The starting design is an 88-residue minibinder that lays a four-stranded sheet against loops and short helical stretches of its target, a probable molybdenum cofactor guanylyltransferase from Planococcaceae.

Target sequence: MTSTVGILLAGGLSRRFGSPKAFAVMEETFFYERAYRALIEVCDRVVIVSRAELIPCFPAKYKVITDLDWISGQGPLAGILSGMTTIPAEKYVVLPCDMPFIGSKEIGKLVTLASTTADITAVINDTEKIPLLSVWDSRIKEQLQTELENGQLRVMKFMDKVTTQWIETSTIHENPLVFRNLNYPQV

Starting design: MTEKRKEVVEELVKKYAEELLKKYGEKVELEEPEIHYSKEEVVAAIITLKPKDDKNIIYKGFLLLRFDEESDSDNPVVVKFKPSVARQ

In silico complex, binder last:
């Protein structure tokens, strides 16, 4: 039995308006709610990584953290390491909140397809890589920490330094639009 | 969400919109606020202000409220965002 923890990246702000993406709405549901539901039906636990000013706005039932102090505000890798540090597990499923069409079926397929030999299994749509929809093996946590300590903040650069398997969206869902990031509504 | 809490939401949204109007003065038009409620007692309100003399610009204010699901207090957590600007 493999322990699996969902890491919900919920600290993003809209570049155009500076509003929090986690609280964008689609079909009367906040993005954070949709992403949480997708993860919790597959994972044993879920940790939400967000901004300090937003923590009071999440209902108390959610486990919500900020980045670790020493890497605060330094992008998605910081959020992933912070989640790994907070809840130890064998595998981590990363999902950004601005992919509101991803549900538990897609997460379940990704986890089932995740390589046992690769360090990271992530999604690709033809030529477009979607690195933050991915499964991360805990064995690379120390390497991730070292790279962040050395100032490496770029996701793709880190993923090039480990064994990463890319899975086509078509193996997970027939409609590639399910995998799009959404700036809806434009807030 | 209770009717009392909805009344609190409406009052806080109105107050926030009035604060934004004071900041930008009479040179902007205020659109009807967009208010989104969740079953988890979280509310997001979006305030749109449009400059009268530059139709290529929009200001948006964003307000978050959260009521305590386990308390009978009607006094929510309030987080205000500074209005942002974009060209259309």
């Amino acid at each position: 039995m493999t322990s699996t923890v969902g890491i919900l990246l919920a600290g993003g702000l809209s570049r155009r308006f500076g509003s929090p993406k986690a609280f964008a709405v689609m079909e009367e549901t906040f993005f954070y709610e949709r992403a949480y539901r997708a993860l919790i039906e597959v994972c044993d636990r879920v940790v939400i990584v967000s901004r300090a000013e937003l923590i009071p706005c999440f209902p108390a039932k959610y486990k919500v953290i900020t980045d670790l102090d020493w890497i605060s505000g330094q992008g998605p890798l910081a959020g992933i390491l912070s989640g790994m540090t907070t809840i130890p597990a064998e595998k981590y499923v990363v999902l950004p909140c601005d992919m509101p069409f991803i549900g538990s079926k897609e997460i379940g397929k990704l986890v089932t397809l995740a390589s046992t030999t690769a360090d990271i299994t992530a999604v690709i749509n033809d030529t477009e890589k979607i690195p933050l929809l991915s499964v991360w093996d805990s064995r690379i946590k120390e390497q991730l920490q070292t790279e962040l300590e050395n100032g490496q903040l770029r996701v793709m650069k880190f993923m090039d330094k480990v064994t990463t398997q890319w899975i086509e969206t078509s193996t997970i869902h027939e409609n590639p639009l399910v995998f799009r990031n959404l700036n809806y509504p434009q807030v | 969400m209770t009717e009392k809490r909805k009344e609190v939401v409406e009052e806080l949204v109105k107050k926030y919109a009035e604060e934004l109007l004071k900041k930008y003065g009479e040179k902007v038009e205020l659109e009807e606020p967009e208010i989104h409620y969740s079953k988890e007692e979280v509310v997001a309100a979006i305030i749109t202000l449009k400059p009268k003399d530059d139709k290529n610009i929009i200001y948006k204010g964003f307000l978050l409220l959260r009521f305590d699901e386990e308390s009978d207090s009607d006094n929510p957590v309030v987080v205000k965002f500074k209005p942002s600007v974009a060209r259309q």

The binder's V42, A44, F62 and L64 cover a largely nonpolar patch that includes target P20, F23, F30, C57 and P59. Alongside them, binder E40 forms a salt bridge with target K61, and binder R66 hydrogen-bonds to the backbone of target P56. Every structure and binding effect here comes from computation, not from measurement at the bench. Each replacement is made in the working design, meaning the best one so far.

What happens with K80Y, on the binder's strand 5?

Prediction: The calculation favors it, and it enters the working design. The lysine has no steady partner, whereas tyrosine rests against target E53, L54 and C57. Its broad ring probably helps by covering more of this surface. Other contacts shift too: binder V78 now meets target P56 and C57, while binder V77 leaves P56.

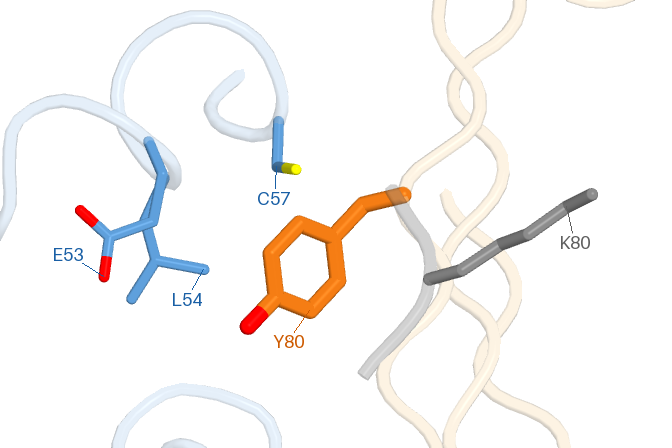
K80Y is shown with the old side chain in gray, the new one in orange, and target E53, L54 and C57 in blue. In every panel, a dashed line is a polar contact in that particular model; the description keeps to bonds found in a majority of the models.

How does E31L fare, in a binder loop?

Prediction: It is neither favored nor disfavored, so E31 stays. Neither glutamate nor leucine makes lasting contact with the target, and the added nonpolar surface seems to have nothing to cover.

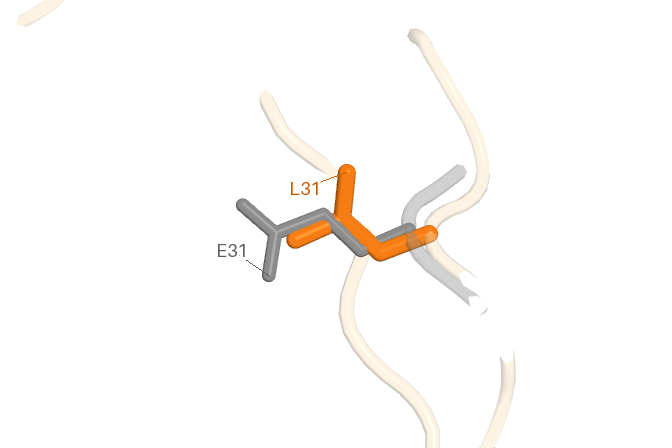
E31L is shown with no target residue close enough to draw.

What about L64F, on strand 4?

Prediction: This design is strongly disfavored by the calculation and is set aside. Leucine fits against target F23 and C57, but with phenylalanine the binder cannot be placed with confidence. The larger ring may crowd the interface, though an uncertain structure cannot establish that.

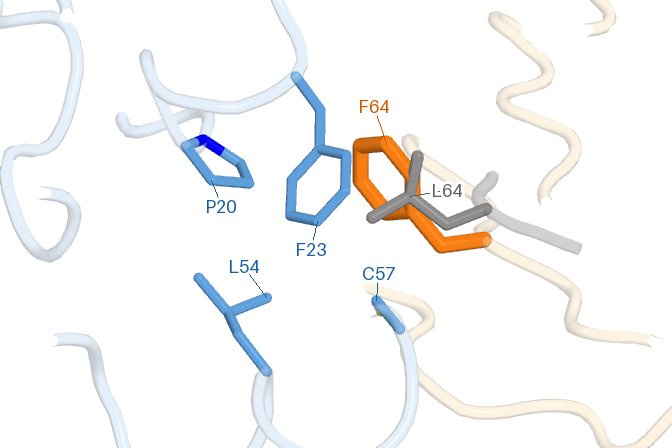
L64F appears with target P20, F23, L54 and C57.

What follows from reversing a charge on strand 2 with E34K?

Prediction: The replacement is favored and joins K80Y in the working design. Glutamate has no steady contact, while lysine lies against target V187. Nearby, binder H36 gains contacts with target E28 and F30. The benefit may come from this extra packing, since the new lysine shows no salt bridge.

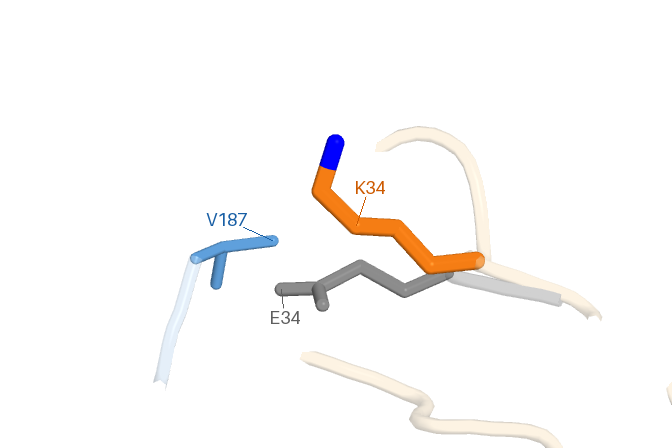
E34K is drawn beside target V187.

How does the calculation treat A86V, on strand 5?

Prediction: It has no real preference, and A86 remains. Alanine touches target R16 and F17. Valine keeps only F17, which loses its contacts with binder I58 and S84, so the extra bulk brings no extra coverage.

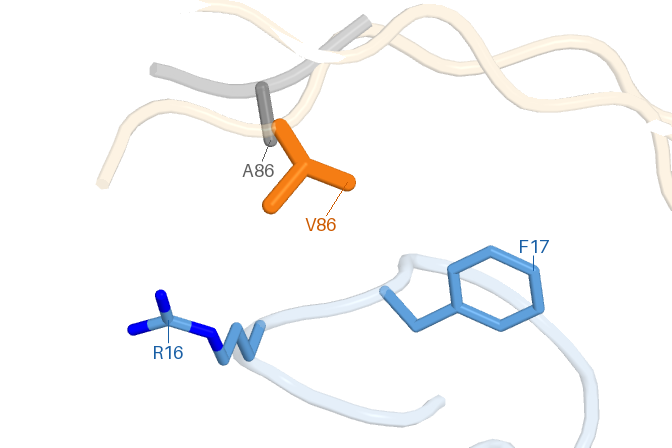
A86V appears with target R16 and F17.

What if a binder loop takes on a negative charge through N75E?

Prediction: The result is about level, and the working design keeps N75. Neither side chain engages the target steadily, which probably leaves the new charge facing solvent.

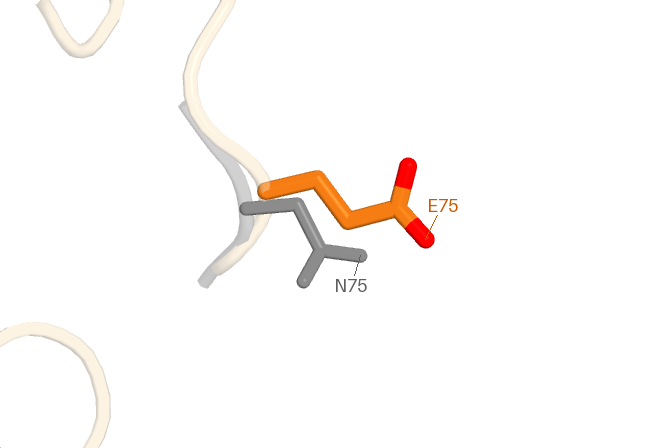
N75E is drawn without target residues, as none lies near enough.

And R66L, on strand 4?

Prediction: The calculation strongly disfavors it, so R66 is retained. Arginine hydrogen-bonds to the backbone of target P56 and leans on C57. Leucine touches target P59 instead, and its side chain cannot donate a hydrogen bond. Losing that bond is a likely cause, although binder E40 also loses contact with target P59, and binder Y80 with target P20.

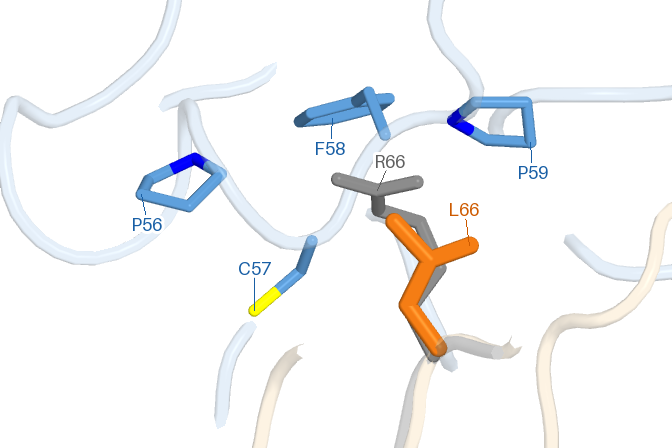
R66L is shown with target P56, C57, F58 and P59.

What does V79I do on strand 5?

Prediction: The calculation is indifferent, and V79 stays. Although this valine touches target C57 in the starting design, it has no steady contact in the working design, and the slightly longer isoleucine finds none either.

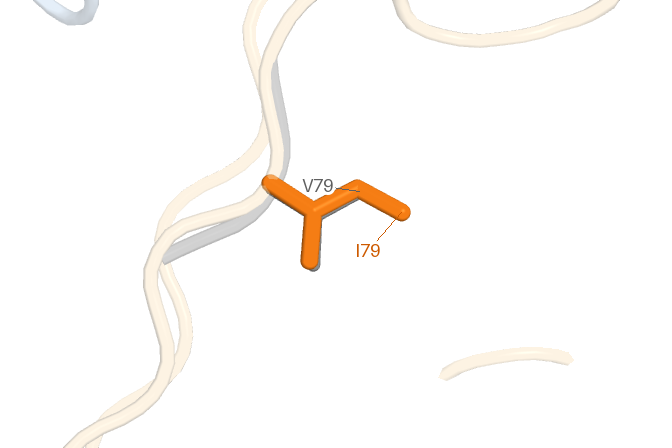
V79I appears with no target residue within drawing distance.

How about shortening an acidic loop residue with E40D?

Prediction: It comes out roughly even and is not adopted. Aspartate keeps the salt bridge to target K61 and the contact with P59, and it remains near the like charge of target E33. It gives up glutamate's packing and hydrogen bond with target Y62, which suggests that those contribute little.

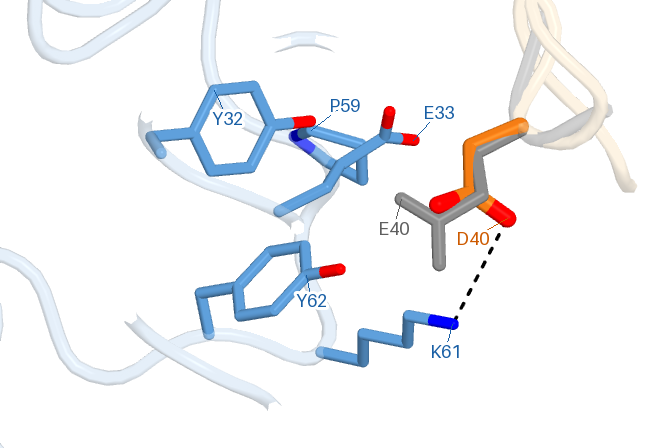
E40D is shown among target Y32, E33, P59, K61 and Y62.

What comes of exchanging positive side chains on strand 5 with K82R?

Prediction: Neither is favored over the other, so K82 remains. Both rest against target G18, and arginine adds a hydrogen bond to its backbone. That bond may do little more than replace one with water.

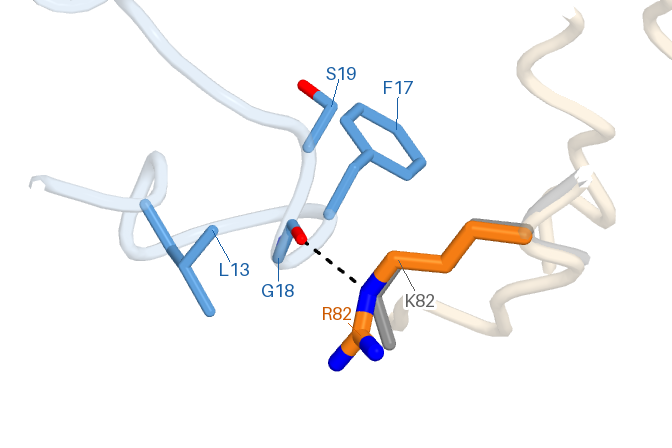
K82R appears with target L13, F17, G18 and S19.

Where does F62D, on strand 4, leave the design?

Prediction: It is disfavored by the calculation, and F62 is kept. The ring covers target S19, P20 and F23. Aspartate keeps the first two and hydrogen-bonds to S19, as binder K60 now does, but it loses F23. Binder Y80 and K82 also lose target P20 and G18, respectively. The new polar bonds apparently cannot repay the lost packing and the cost of partly burying a charge.

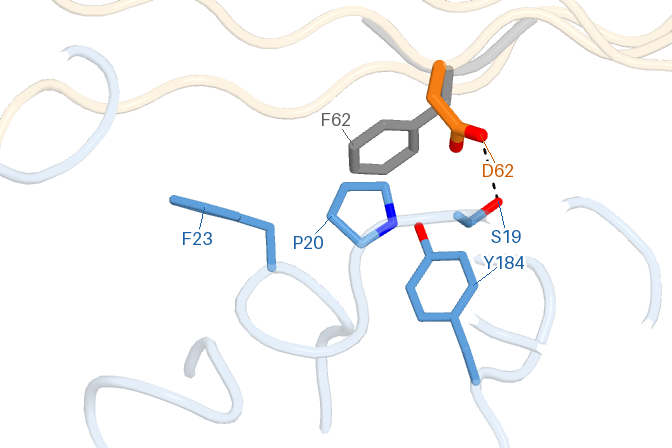
F62D is drawn with target S19, P20, F23 and Y184.

What is the effect of Y80F, which removes a hydroxyl on strand 5?

Prediction: The calculation disfavors this design, so tyrosine stays. Tyrosine reaches target P20, E53, L54 and C57, while phenylalanine holds only E53 and L54. Binder F62 also loses target F23. The hydroxyl may help seat the ring, although no hydrogen bond from it is seen.

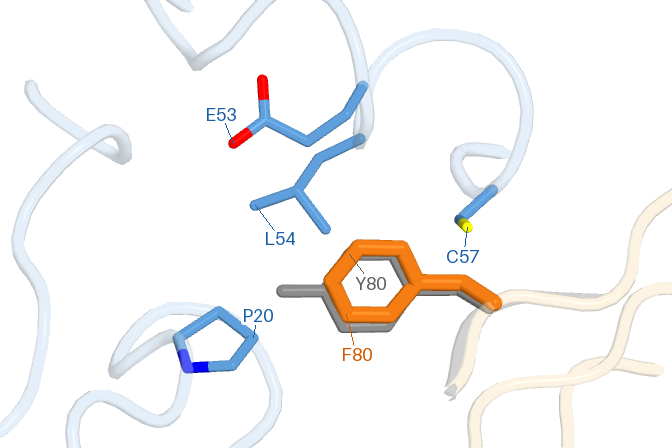
Y80F is shown against target P20, E53, L54 and C57.

How does V42L turn out, on strand 3?

Prediction: It is heavily disfavored and is dropped. Valine contacts target F23, F30 and P59, and leucine loses P59 despite being larger. Binder V79 also takes over from V78 against target P56 and C57. This suggests that leucine's different shape shifts how the sheet sits.

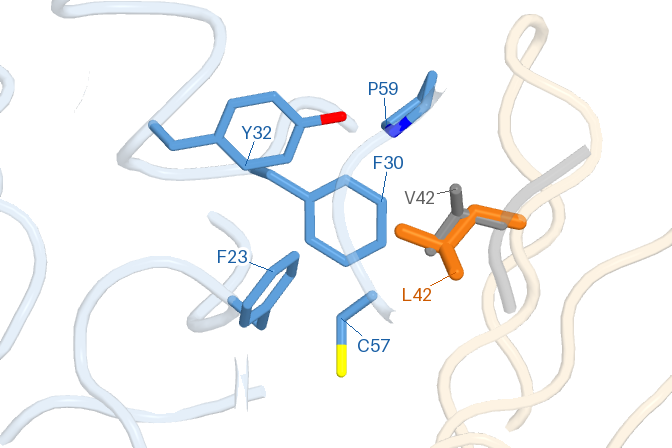
V42L appears among target F23, F30, Y32, C57 and P59.

What about R87N, near the binder's C-terminus?

Prediction: The calculation leans neither way, leaving R87 in place. Arginine only grazes target R16. Asparagine hydrogen-bonds to that residue through its own backbone, with no evident gain.

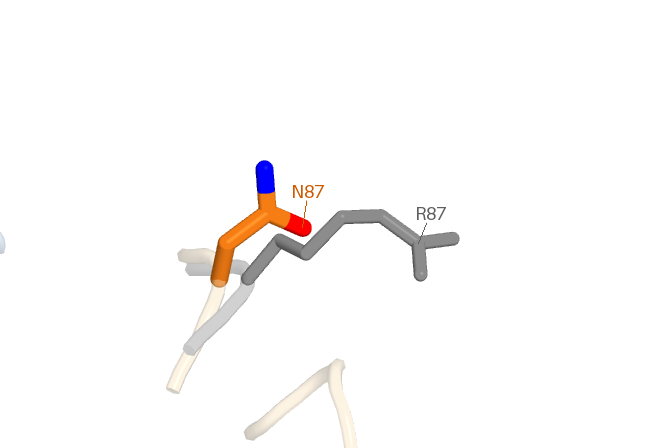
R87N is shown with no target residue drawn.

What does V85M bring, on strand 5?

Prediction: Little changes, and V85 is retained. Valine and methionine both merely brush target R16. Binder K82 gains a hydrogen bond to the backbone of target G18, which, as with K82R, brings no clear advantage.

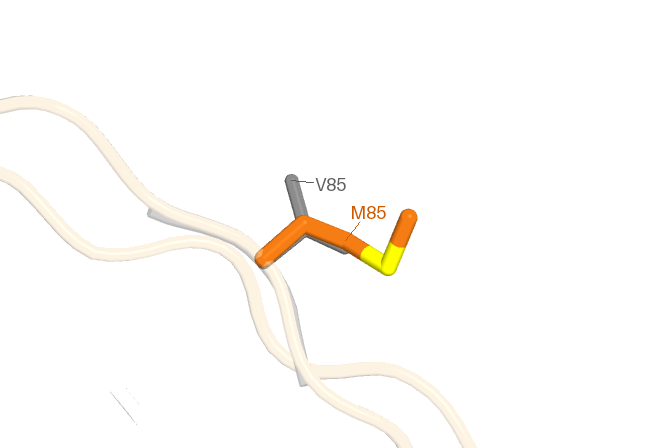
V85M appears with no target residue near enough to include.

How is S38F received, on strand 2?

Prediction: It is strongly disfavored by the calculation, so S38 stays. The small serine sits against target F30, whereas phenylalanine yields no reliable model of the complex. A lack of room for the ring is plausible, but there are no trustworthy contacts to confirm it.

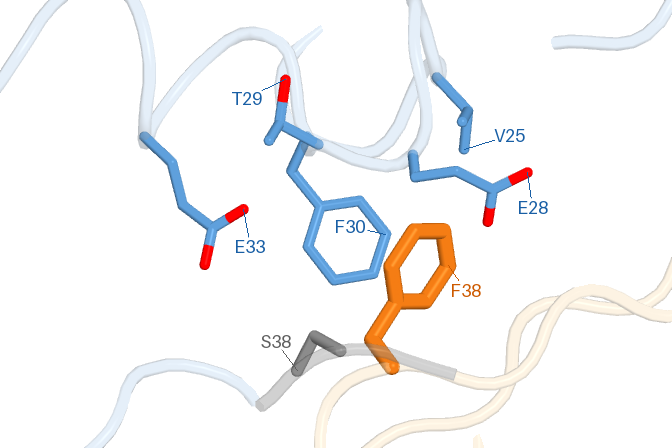
S38F is drawn with target V25, E28, T29, F30 and E33.

The best design overall is K80Y+E34K. The calculation strongly favors it over the start, and its interface is predicted with confidence.

Final design: MTEKRKEVVEELVKKYAEELLKKYGEKVELEEPKIHYSKEEVVAAIITLKPKDDKNIIYKGFLLLRFDEESDSDNPVVVYFKPSVARQ

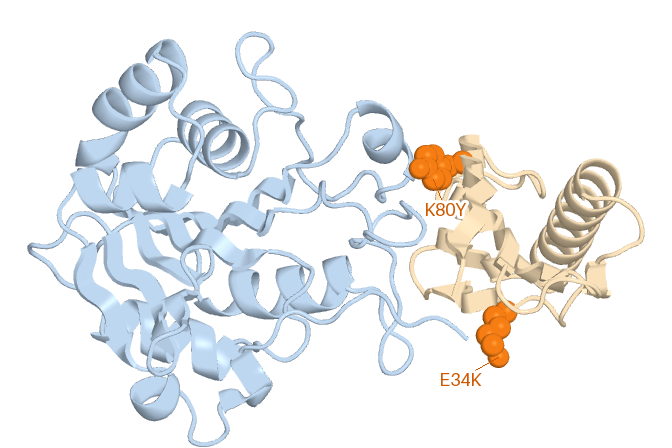
The whole final complex shows the target in pale blue and the binder in pale orange, with the side chains of K80Y+E34K as orange spheres.

So what does this target want from a binder? The predictions favor a sheet fitted closely to target P20, F23, F30, C57 and P59. On the binder, that means compact valine at 42, leucine at 64, an aromatic ring at 62 and a small residue at 38, with arginine at 66 to reach the backbone of target P56. They also favor tyrosine at binder position 80, over lysine or phenylalanine, and lysine at 34 beside target V187. Either acidic residue serves at binder position 40, opposite target K61.

The replacements tried at binder positions 31, 75, 79, 82 and 85 to 87 make little predicted difference. What the predictions advise against is adding bulk at 38, 42 or 64, putting an acid in place of the ring at 62, and trading the hydrogen-bonding arginine at 66 for a nonpolar side chain.